Biochemist: A methionine near the start of this target draws my eye, because so much of the binder gathers around it. The target is a MoaD/ThiS family protein from an unclassified Micromonospora, and the sequence may be only one domain of it. The binder is a minibinder of 82 residues.
Target sequence: MPVEVHIPSMLRGCTNGARTVRGSGGTLADLLVDLEARHAGVRSLMITEDGALHRRLLVYVNDREVRGVGGLQAVIQDGDIVTISPALAGGALGFAAAAALTGRWTTATAVPERR
Starting binder sequence: SEEEIVEADMAALILLFIRLAAKGNKQGRILAETFQDWPGLDPELKRANFLVQYKKIRAFVIENGAEEYLPKVERAKRYYEQ
Which residues meet that methionine?

Structural biologist: It is the target's M10, and in the starting model four binder residues lie against it: T34 on helix 2, L41 in the loop that follows, and L45 and N49 on helix 3. Around it the target offers a greasy patch at L45, a glycine at G13 and a basic residue at R12. All of this, poses and binding effects alike, is computed and not measured. I'll call the best design so far the parent sequence, and each change is made on that.

Biochemist: Let's begin on helix 3 of the binder. A48 is a small residue packed against the target's L45, and the mutation is A48K. Might the A48K variant be expected to bind the target more poorly?

Structural biologist: Yes, poorer binding is predicted, so the parent sequence stays as it is. K48 still lies on the target's L45, reaches H54 and hydrogen-bonds through its side chain to the backbone of I47. Nearby, the binder's N49 trades its packing on M10 for a hydrogen bond to that residue's backbone, and E33 loses S9. The new contacts look useful, so they don't explain the drop. My inference is that a charged chain is a poor match for a greasy leucine.

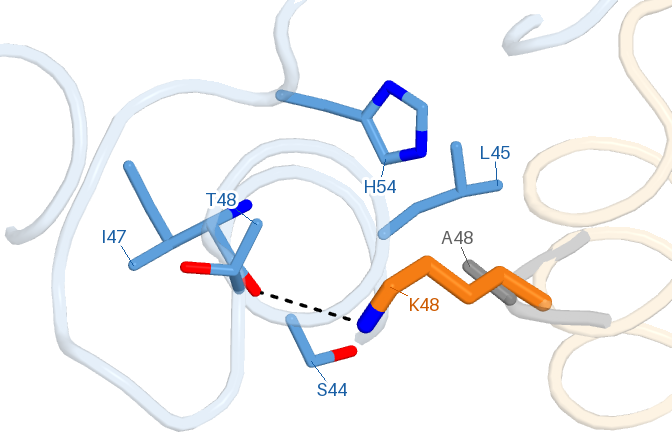
Close-up of A48K, with the old side chain in gray, the new one in orange and target residues S44, L45, I47, T48 and H54 in blue. Throughout, dashed lines are the polar contacts of just the one model drawn; the text follows the consensus of the predictions, so the two can differ.

Biochemist: Now the opposite charge at the same place: A48E, again replacing an alanine that packs on the target's L45. Had the designers chosen A48E, would the binder have held onto the target more firmly?

Structural biologist: No, much less firmly, according to the predictions. The parent sequence is kept. E48 only grazes the target's S44 and L45, while the binder's own L45 picks up a contact with the target's L57. The likely reason is that glutamate brings a negative charge to a greasy spot, and the model shows no partner for it.

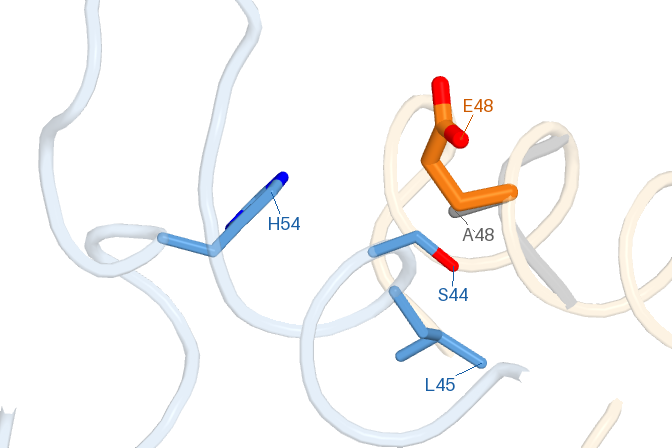
Close-up of A48E, with target residues S44, L45 and H54.

Biochemist: One position back on helix 3 is R47, which makes no lasting contact with the target in the model. The mutation is R47Y, a positive charge exchanged for an aromatic ring. Tell me if R47Y compromises binding.

Structural biologist: Yes, binding is predicted to be compromised, and the parent sequence is unchanged. Y47 makes no steady contact either, and the whole pose shifts. The contacts don't account for the loss, so I'd leave the cause open.

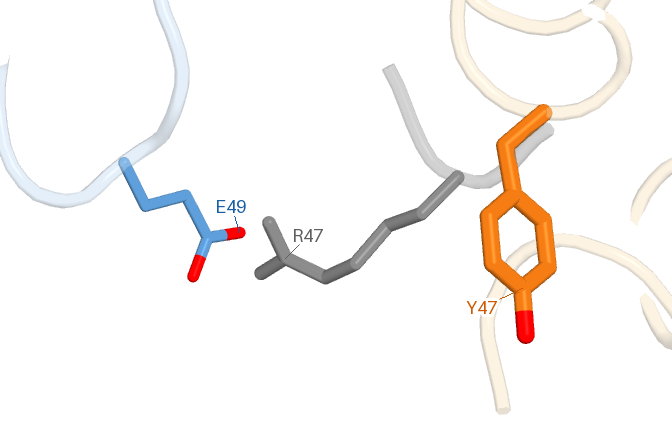
Close-up of R47Y, with target residue E49.

Biochemist: The next variant carries two mutations, R19E+I30Q. The binder's R19 is on helix 1 and has no steady target contact. I30 is on helix 2 and packs on the target's N16 and G17. Following R19E+I30Q, how does the binder compare with the running best in its binding to the target?

Structural biologist: It is predicted to bind far worse than the parent sequence, which therefore stands. The model doesn't settle on a trustworthy pose, so the new contacts can't be read. I30Q does give up a greasy side chain at the interface, and R19E reverses a charge away from it. Either could be responsible, or both, because the two were never tried apart.

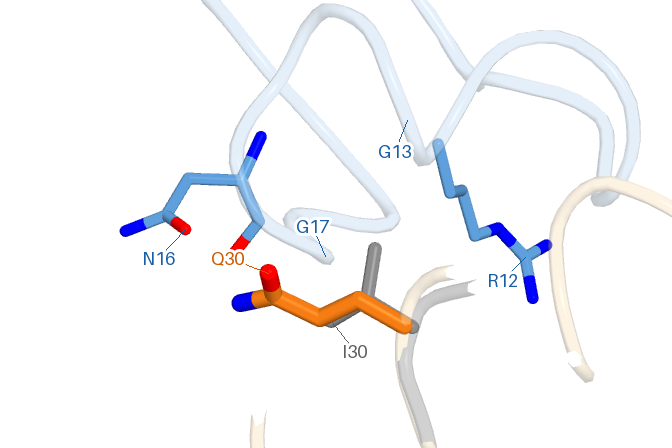
Close-up of I30Q, laid onto the earlier design's pose, with target residues R12, G13, N16 and G17.

Biochemist: Back to helix 3. Q53 packs on the target's G13, and the mutation is Q53E, which barely alters the size but adds a negative charge. What happens to binding in the Q53E variant?

Structural biologist: It likely goes down, and by a lot. The parent sequence carries on unchanged. Here too the model gives no reliable placement, so there are no new contacts to interpret. Since the two side chains are so alike in size, the added charge is the natural suspect, but that is only an inference.

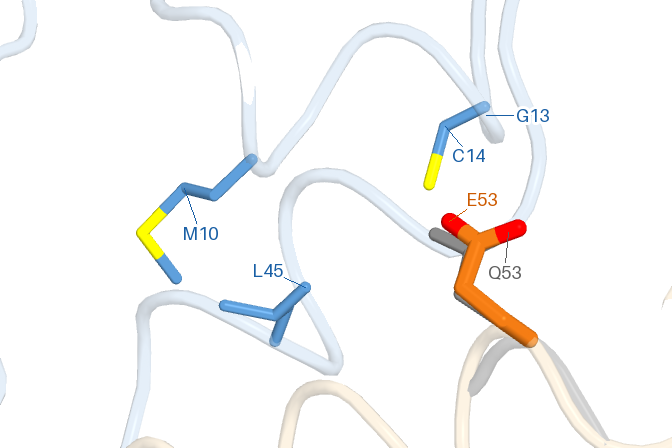
Close-up of Q53E, laid onto the earlier design's pose, with target residues M10, G13, C14 and L45.

Biochemist: On helix 1, I18 just brushes the target's W105. The mutation is I18W, which puts a large aromatic ring there. True or false: I18W would boost the binder's affinity for the target.

Structural biologist: False; the predicted affinity stays about level, and the parent sequence is retained. W18 finds no steady contact, not even with W105. The pose shifts, and the binder's E33 loses its packing on S9 and R12. A bigger side chain seems to gain little where it has no surface to settle on.

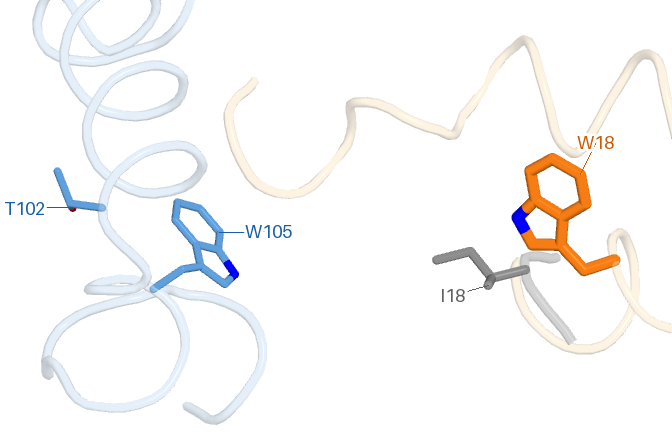
Close-up of I18W, with target residues T102 and W105.

Biochemist: That brings us to E33 itself, on helix 2. It packs on the target's S9 and R12 and forms a salt bridge with R12. The mutation is E33Q, nearly the same shape without the charge. Might the E33Q variant be expected to bind the target more poorly?

Structural biologist: Yes, poorer binding is expected, so E33 remains in the parent sequence. Q33 keeps only a faint touch on S9 and R12, and the salt bridge is gone. The likely reason is simple: an arginine favors a negatively charged neighbor, and glutamine is neutral.

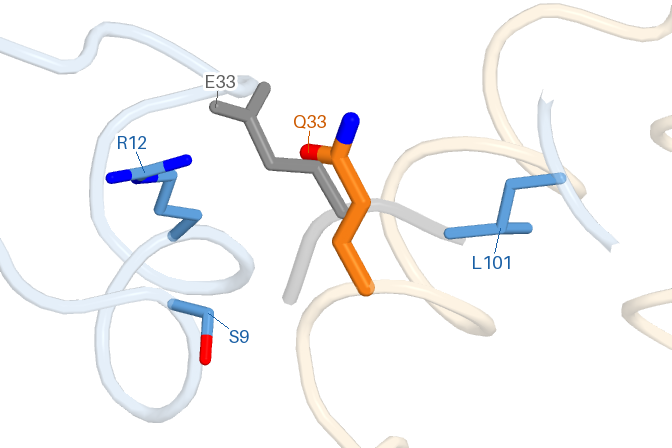
Close-up of E33Q, with target residues S9, R12 and L101.

Biochemist: At the far end of helix 2 is G40, which has no side chain and only skims the target's L88. The mutation is G40L. Had the designers chosen G40L, would the binder have held onto the target more firmly?

Structural biologist: Yes, more firmly, by prediction. G40L is carried forward into a new parent sequence. L40 packs on the target's L88 and G94, and its backbone hydrogen-bonds with the backbone of A89. I infer that a greasy side chain covers L88 in a way that glycine can't.

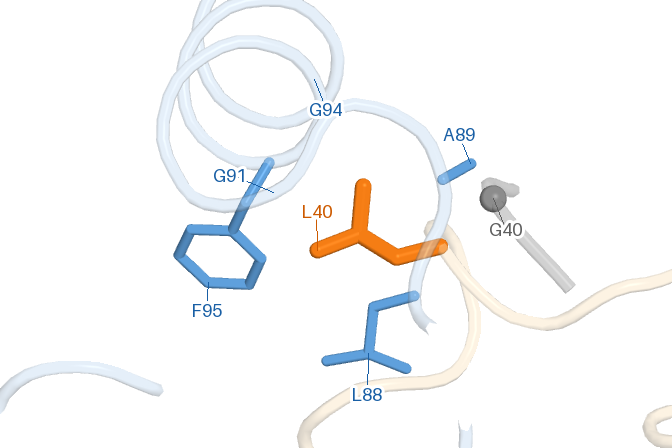
Close-up of G40L, with target residues L88, A89, G91, G94 and F95.

Biochemist: With L40 in place, the next variant is N49L+Y79R. N49, on helix 3, packs on the target's M10 and L45. Y79, on helix 4, has no steady target contact. Tell me if N49L+Y79R compromises binding.

Structural biologist: It doesn't; it is predicted to strengthen it, and both mutations join the parent sequence. L49 rests on the same two residues, M10 and L45, and R79 still touches nothing on the target. The binder's K56 exchanges its packing on G13 for a side-chain hydrogen bond to that glycine's backbone. Leucine is a natural partner for methionine and leucine, but the mutations came together, so the gain can't be assigned to either one.

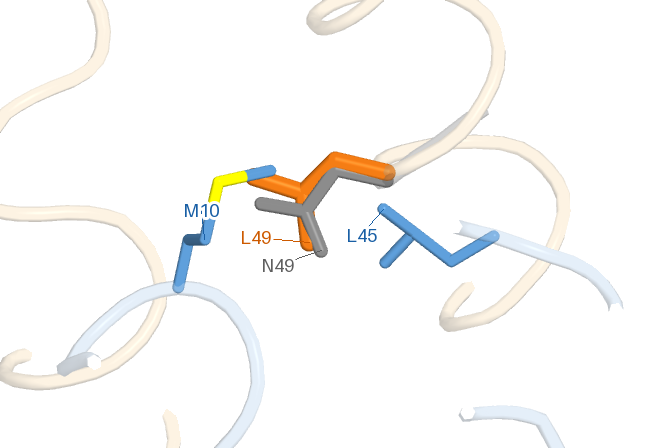
Close-up of N49L, with target residues M10 and L45.

Biochemist: Next is Q36 on helix 2, which packs on the target's S9 and hydrogen-bonds to it. The mutation is Q36E. Following Q36E, how does the binder compare with the running best in its binding to the target?

Structural biologist: It is predicted to bind comparably, so Q36 stays in the parent sequence. E36 keeps both the packing and the hydrogen bond to S9. Serine is polar and uncharged, and can probably pair with either side chain.

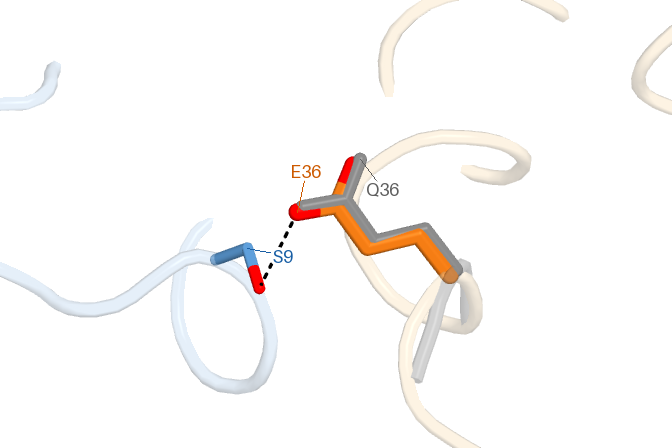
Close-up of Q36E, the old binder laid onto the new pose, with target residue S9.

Biochemist: V52 is on helix 3, packed on the target's G41, S44 and L45. The mutation is V52N, similar in size but polar. What happens to binding in the V52N variant?

Structural biologist: It likely stays put, and V52 is kept in the parent sequence. N52 still packs on L45, and its side chain hydrogen-bonds to the backbone of G41. The pose shifts, though, and several contacts elsewhere disappear: E33 with S9, L41 with M10, and A48 with L45. Perhaps the new hydrogen bond offsets some of that lost packing.

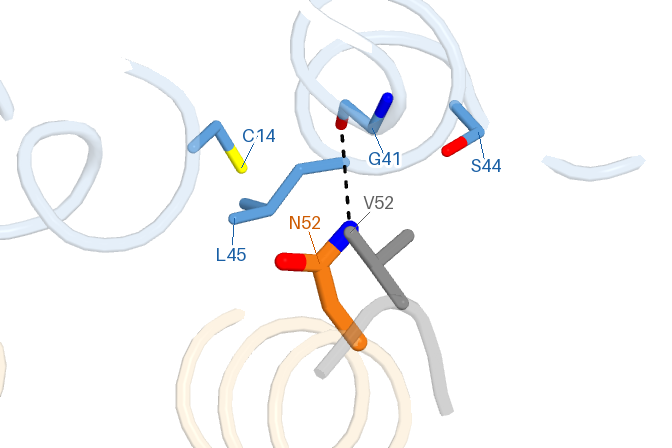
Close-up of V52N, with target residues C14, G41, S44 and L45.

Biochemist: At the start of helix 2, K26 comes only lightly near the target's N16. The mutation is K26R, which keeps the positive charge. True or false: K26R would boost the binder's affinity for the target.

Structural biologist: False; the predicted affinity stays level, and the parent sequence keeps K26. R26 does hydrogen-bond to N16, both to its side chain and to its backbone. Those bonds may do little more than replace ones that water already supplies.

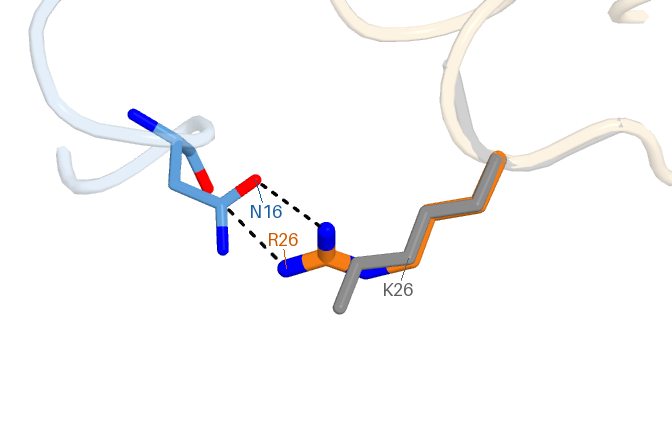
Close-up of K26R, the old binder laid onto the new pose, with target residue N16.

Biochemist: A48E deserves a second look, now that the parent sequence carries L40, L49 and R79. A48 still packs on the target's L45. Might the A48E variant be expected to bind the target more poorly?

Structural biologist: Yes, far poorer binding is expected, and A48 stays. This time E48 does pack on the target's L45, while the binder's V52 loses S44. Contact alone evidently isn't enough, which fits the idea that a charge is unwelcome beside that leucine.

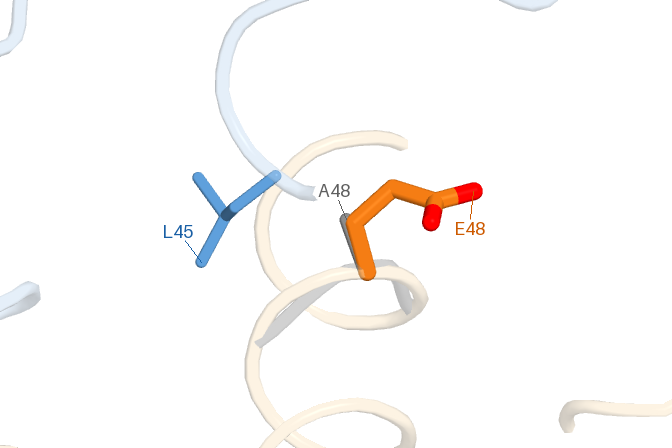
Close-up of A48E in the newer parent sequence, the old binder laid onto the new pose, with target residue L45.

Biochemist: E33 also returns. In the current parent sequence it packs on the target's S9 and R12 and forms salt bridges with both R12 and R19. The mutation is E33D, the same charge on a shorter side chain. Had the designers chosen E33D, would the binder have held onto the target more firmly?

Structural biologist: No, about as firmly as before, by prediction, so E33 is retained. D33 keeps the salt bridge with R12 but not the one with R19 or the packing. Elsewhere, the binder's D42 gains a salt bridge with the target's R55. Keeping a negative charge near R12 seems to matter more than the length of the side chain.

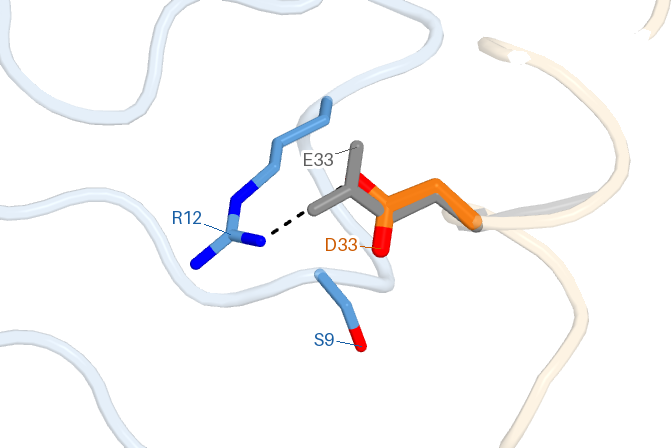
Close-up of E33D, the old binder laid onto the new pose, with target residues S9 and R12.

Biochemist: V52 again, with its packing on the target's G41, S44 and L45. The mutation now is V52L, which stays greasy but is larger. Tell me if V52L compromises binding.

Structural biologist: Yes, binding is predicted to be badly compromised, and V52 remains. L52 packs on C14, G41 and L45 but leaves S44. On helix 2, E33 loses S9 and T34 loses its packing on G13. The extra bulk probably disturbs the fit, since asparagine, closer to valine in size, is tolerated here.

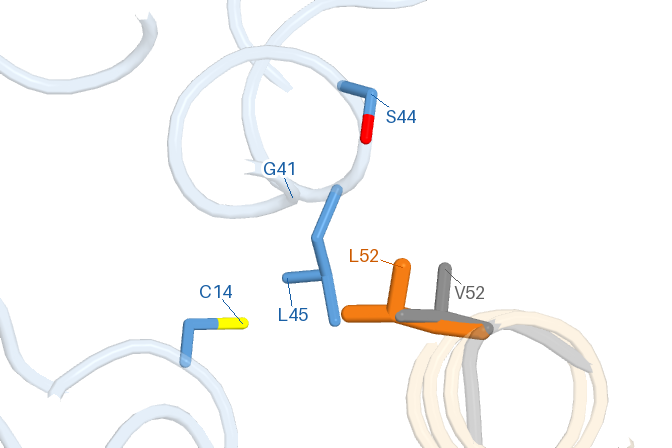
Close-up of V52L, the old binder laid onto the new pose, with target residues C14, G41, S44 and L45.

Biochemist: T34 sits mid-interface on helix 2. It packs on the target's M10 and G13, and its side chain hydrogen-bonds to the backbone of G13. The mutation is T34V, almost the same shape without the hydroxyl. Following T34V, how does the binder compare with the running best in its binding to the target?

Structural biologist: It is predicted to bind far worse than the parent sequence, so T34 is kept. V34 still packs on M10, but both contacts with G13 are gone. The binder's Q36 also loses its packing on S9, while I18 gains L101. The missing hydroxyl, and the hydrogen bond that goes with it, is the likeliest cause.

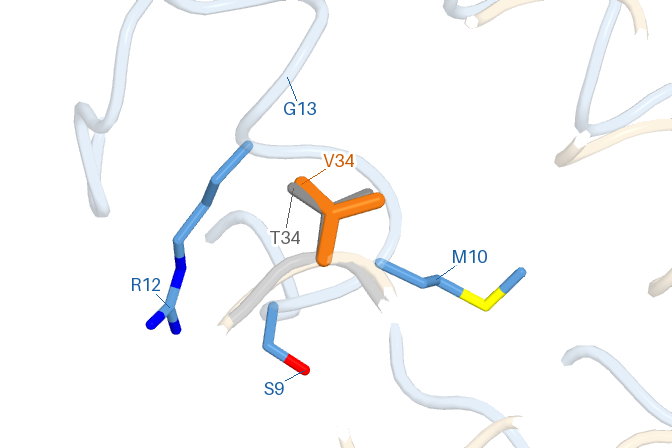
Close-up of T34V, the old binder laid onto the new pose, with target residues S9, M10, R12 and G13.

Biochemist: And I18 once more, on helix 1, with no steady target contact in the current parent sequence. The mutation is I18E, greasy to negatively charged. What happens to binding in the I18E variant?

Structural biologist: It likely goes up, and I18E is carried forward. E18 touches nothing on the target, and the binder's E33 even loses its packing on S9. The contacts don't explain the gain.

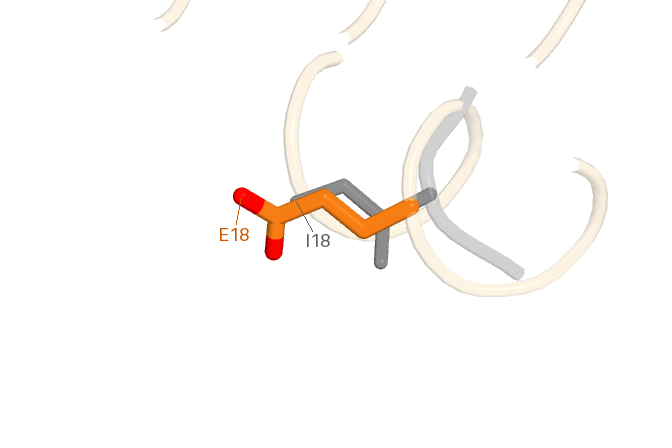
Close-up of I18E, where no target residue is close enough to be drawn.

Biochemist: So where does the binder end up?

Structural biologist: The best design carries I18E, G40L, N49L and Y79R, and is predicted to bind far better than the starting one.
Final binder sequence: SEEEIVEADMAALILLFERLAAKGNKQGRILAETFQDWPLLDPELKRALFLVQYKKIRAFVIENGAEEYLPKVERAKRRYEQ

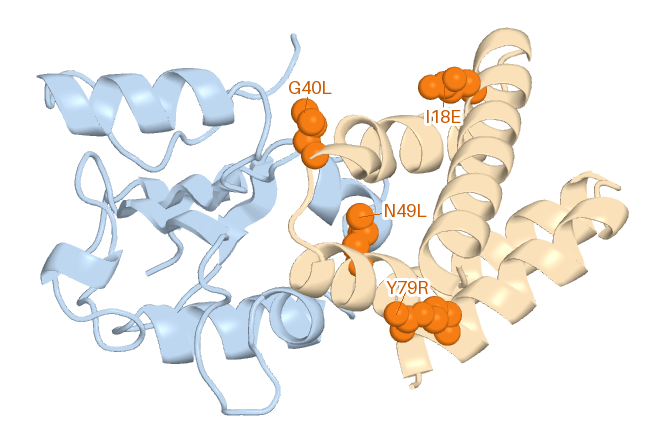
The whole final complex, with the target in pale blue, the binder in pale orange and the side chains that differ from the start as orange spheres.

Biochemist: What, then, does this target want from a binder?

Structural biologist: The predictions favor two neighboring helices, 2 and 3, that each do a different job. On helix 2, position 33 wants a negative charge facing the target's R12: glutamate and aspartate are predicted to serve equally, and glutamine falls short. Position 34 wants threonine, whose side chain reaches the backbone of G13. Position 36 accepts glutamine or glutamate beside S9. Position 40 favors leucine over glycine, next to L88. I30 is best left greasy against N16 and G17, though its only test was tied to a second mutation.

Biochemist: And helix 3?

Structural biologist: There the fit is tighter. Position 48 wants a small, uncharged residue against the target's L45, as lysine and especially glutamate are predicted to hurt. Position 49 seems to suit leucine over M10 and L45, with the doubt that Y79R came along with it. Position 52 wants a side chain about the size of valine, and leucine is too much. Position 53 should keep its neutral glutamine by G13. R47 is also worth keeping: tyrosine is predicted to be worse there, and the final model pairs R47 with the target's E49.

Biochemist: And what should a designer avoid?

Structural biologist: Charges placed against the target's L45, extra bulk at position 52, and the loss of the polar group that reaches G13. It is also unwise to judge a mutation by its new contacts alone: K26R gains hydrogen bonds with no predicted benefit, while I18E is predicted to help without touching the target.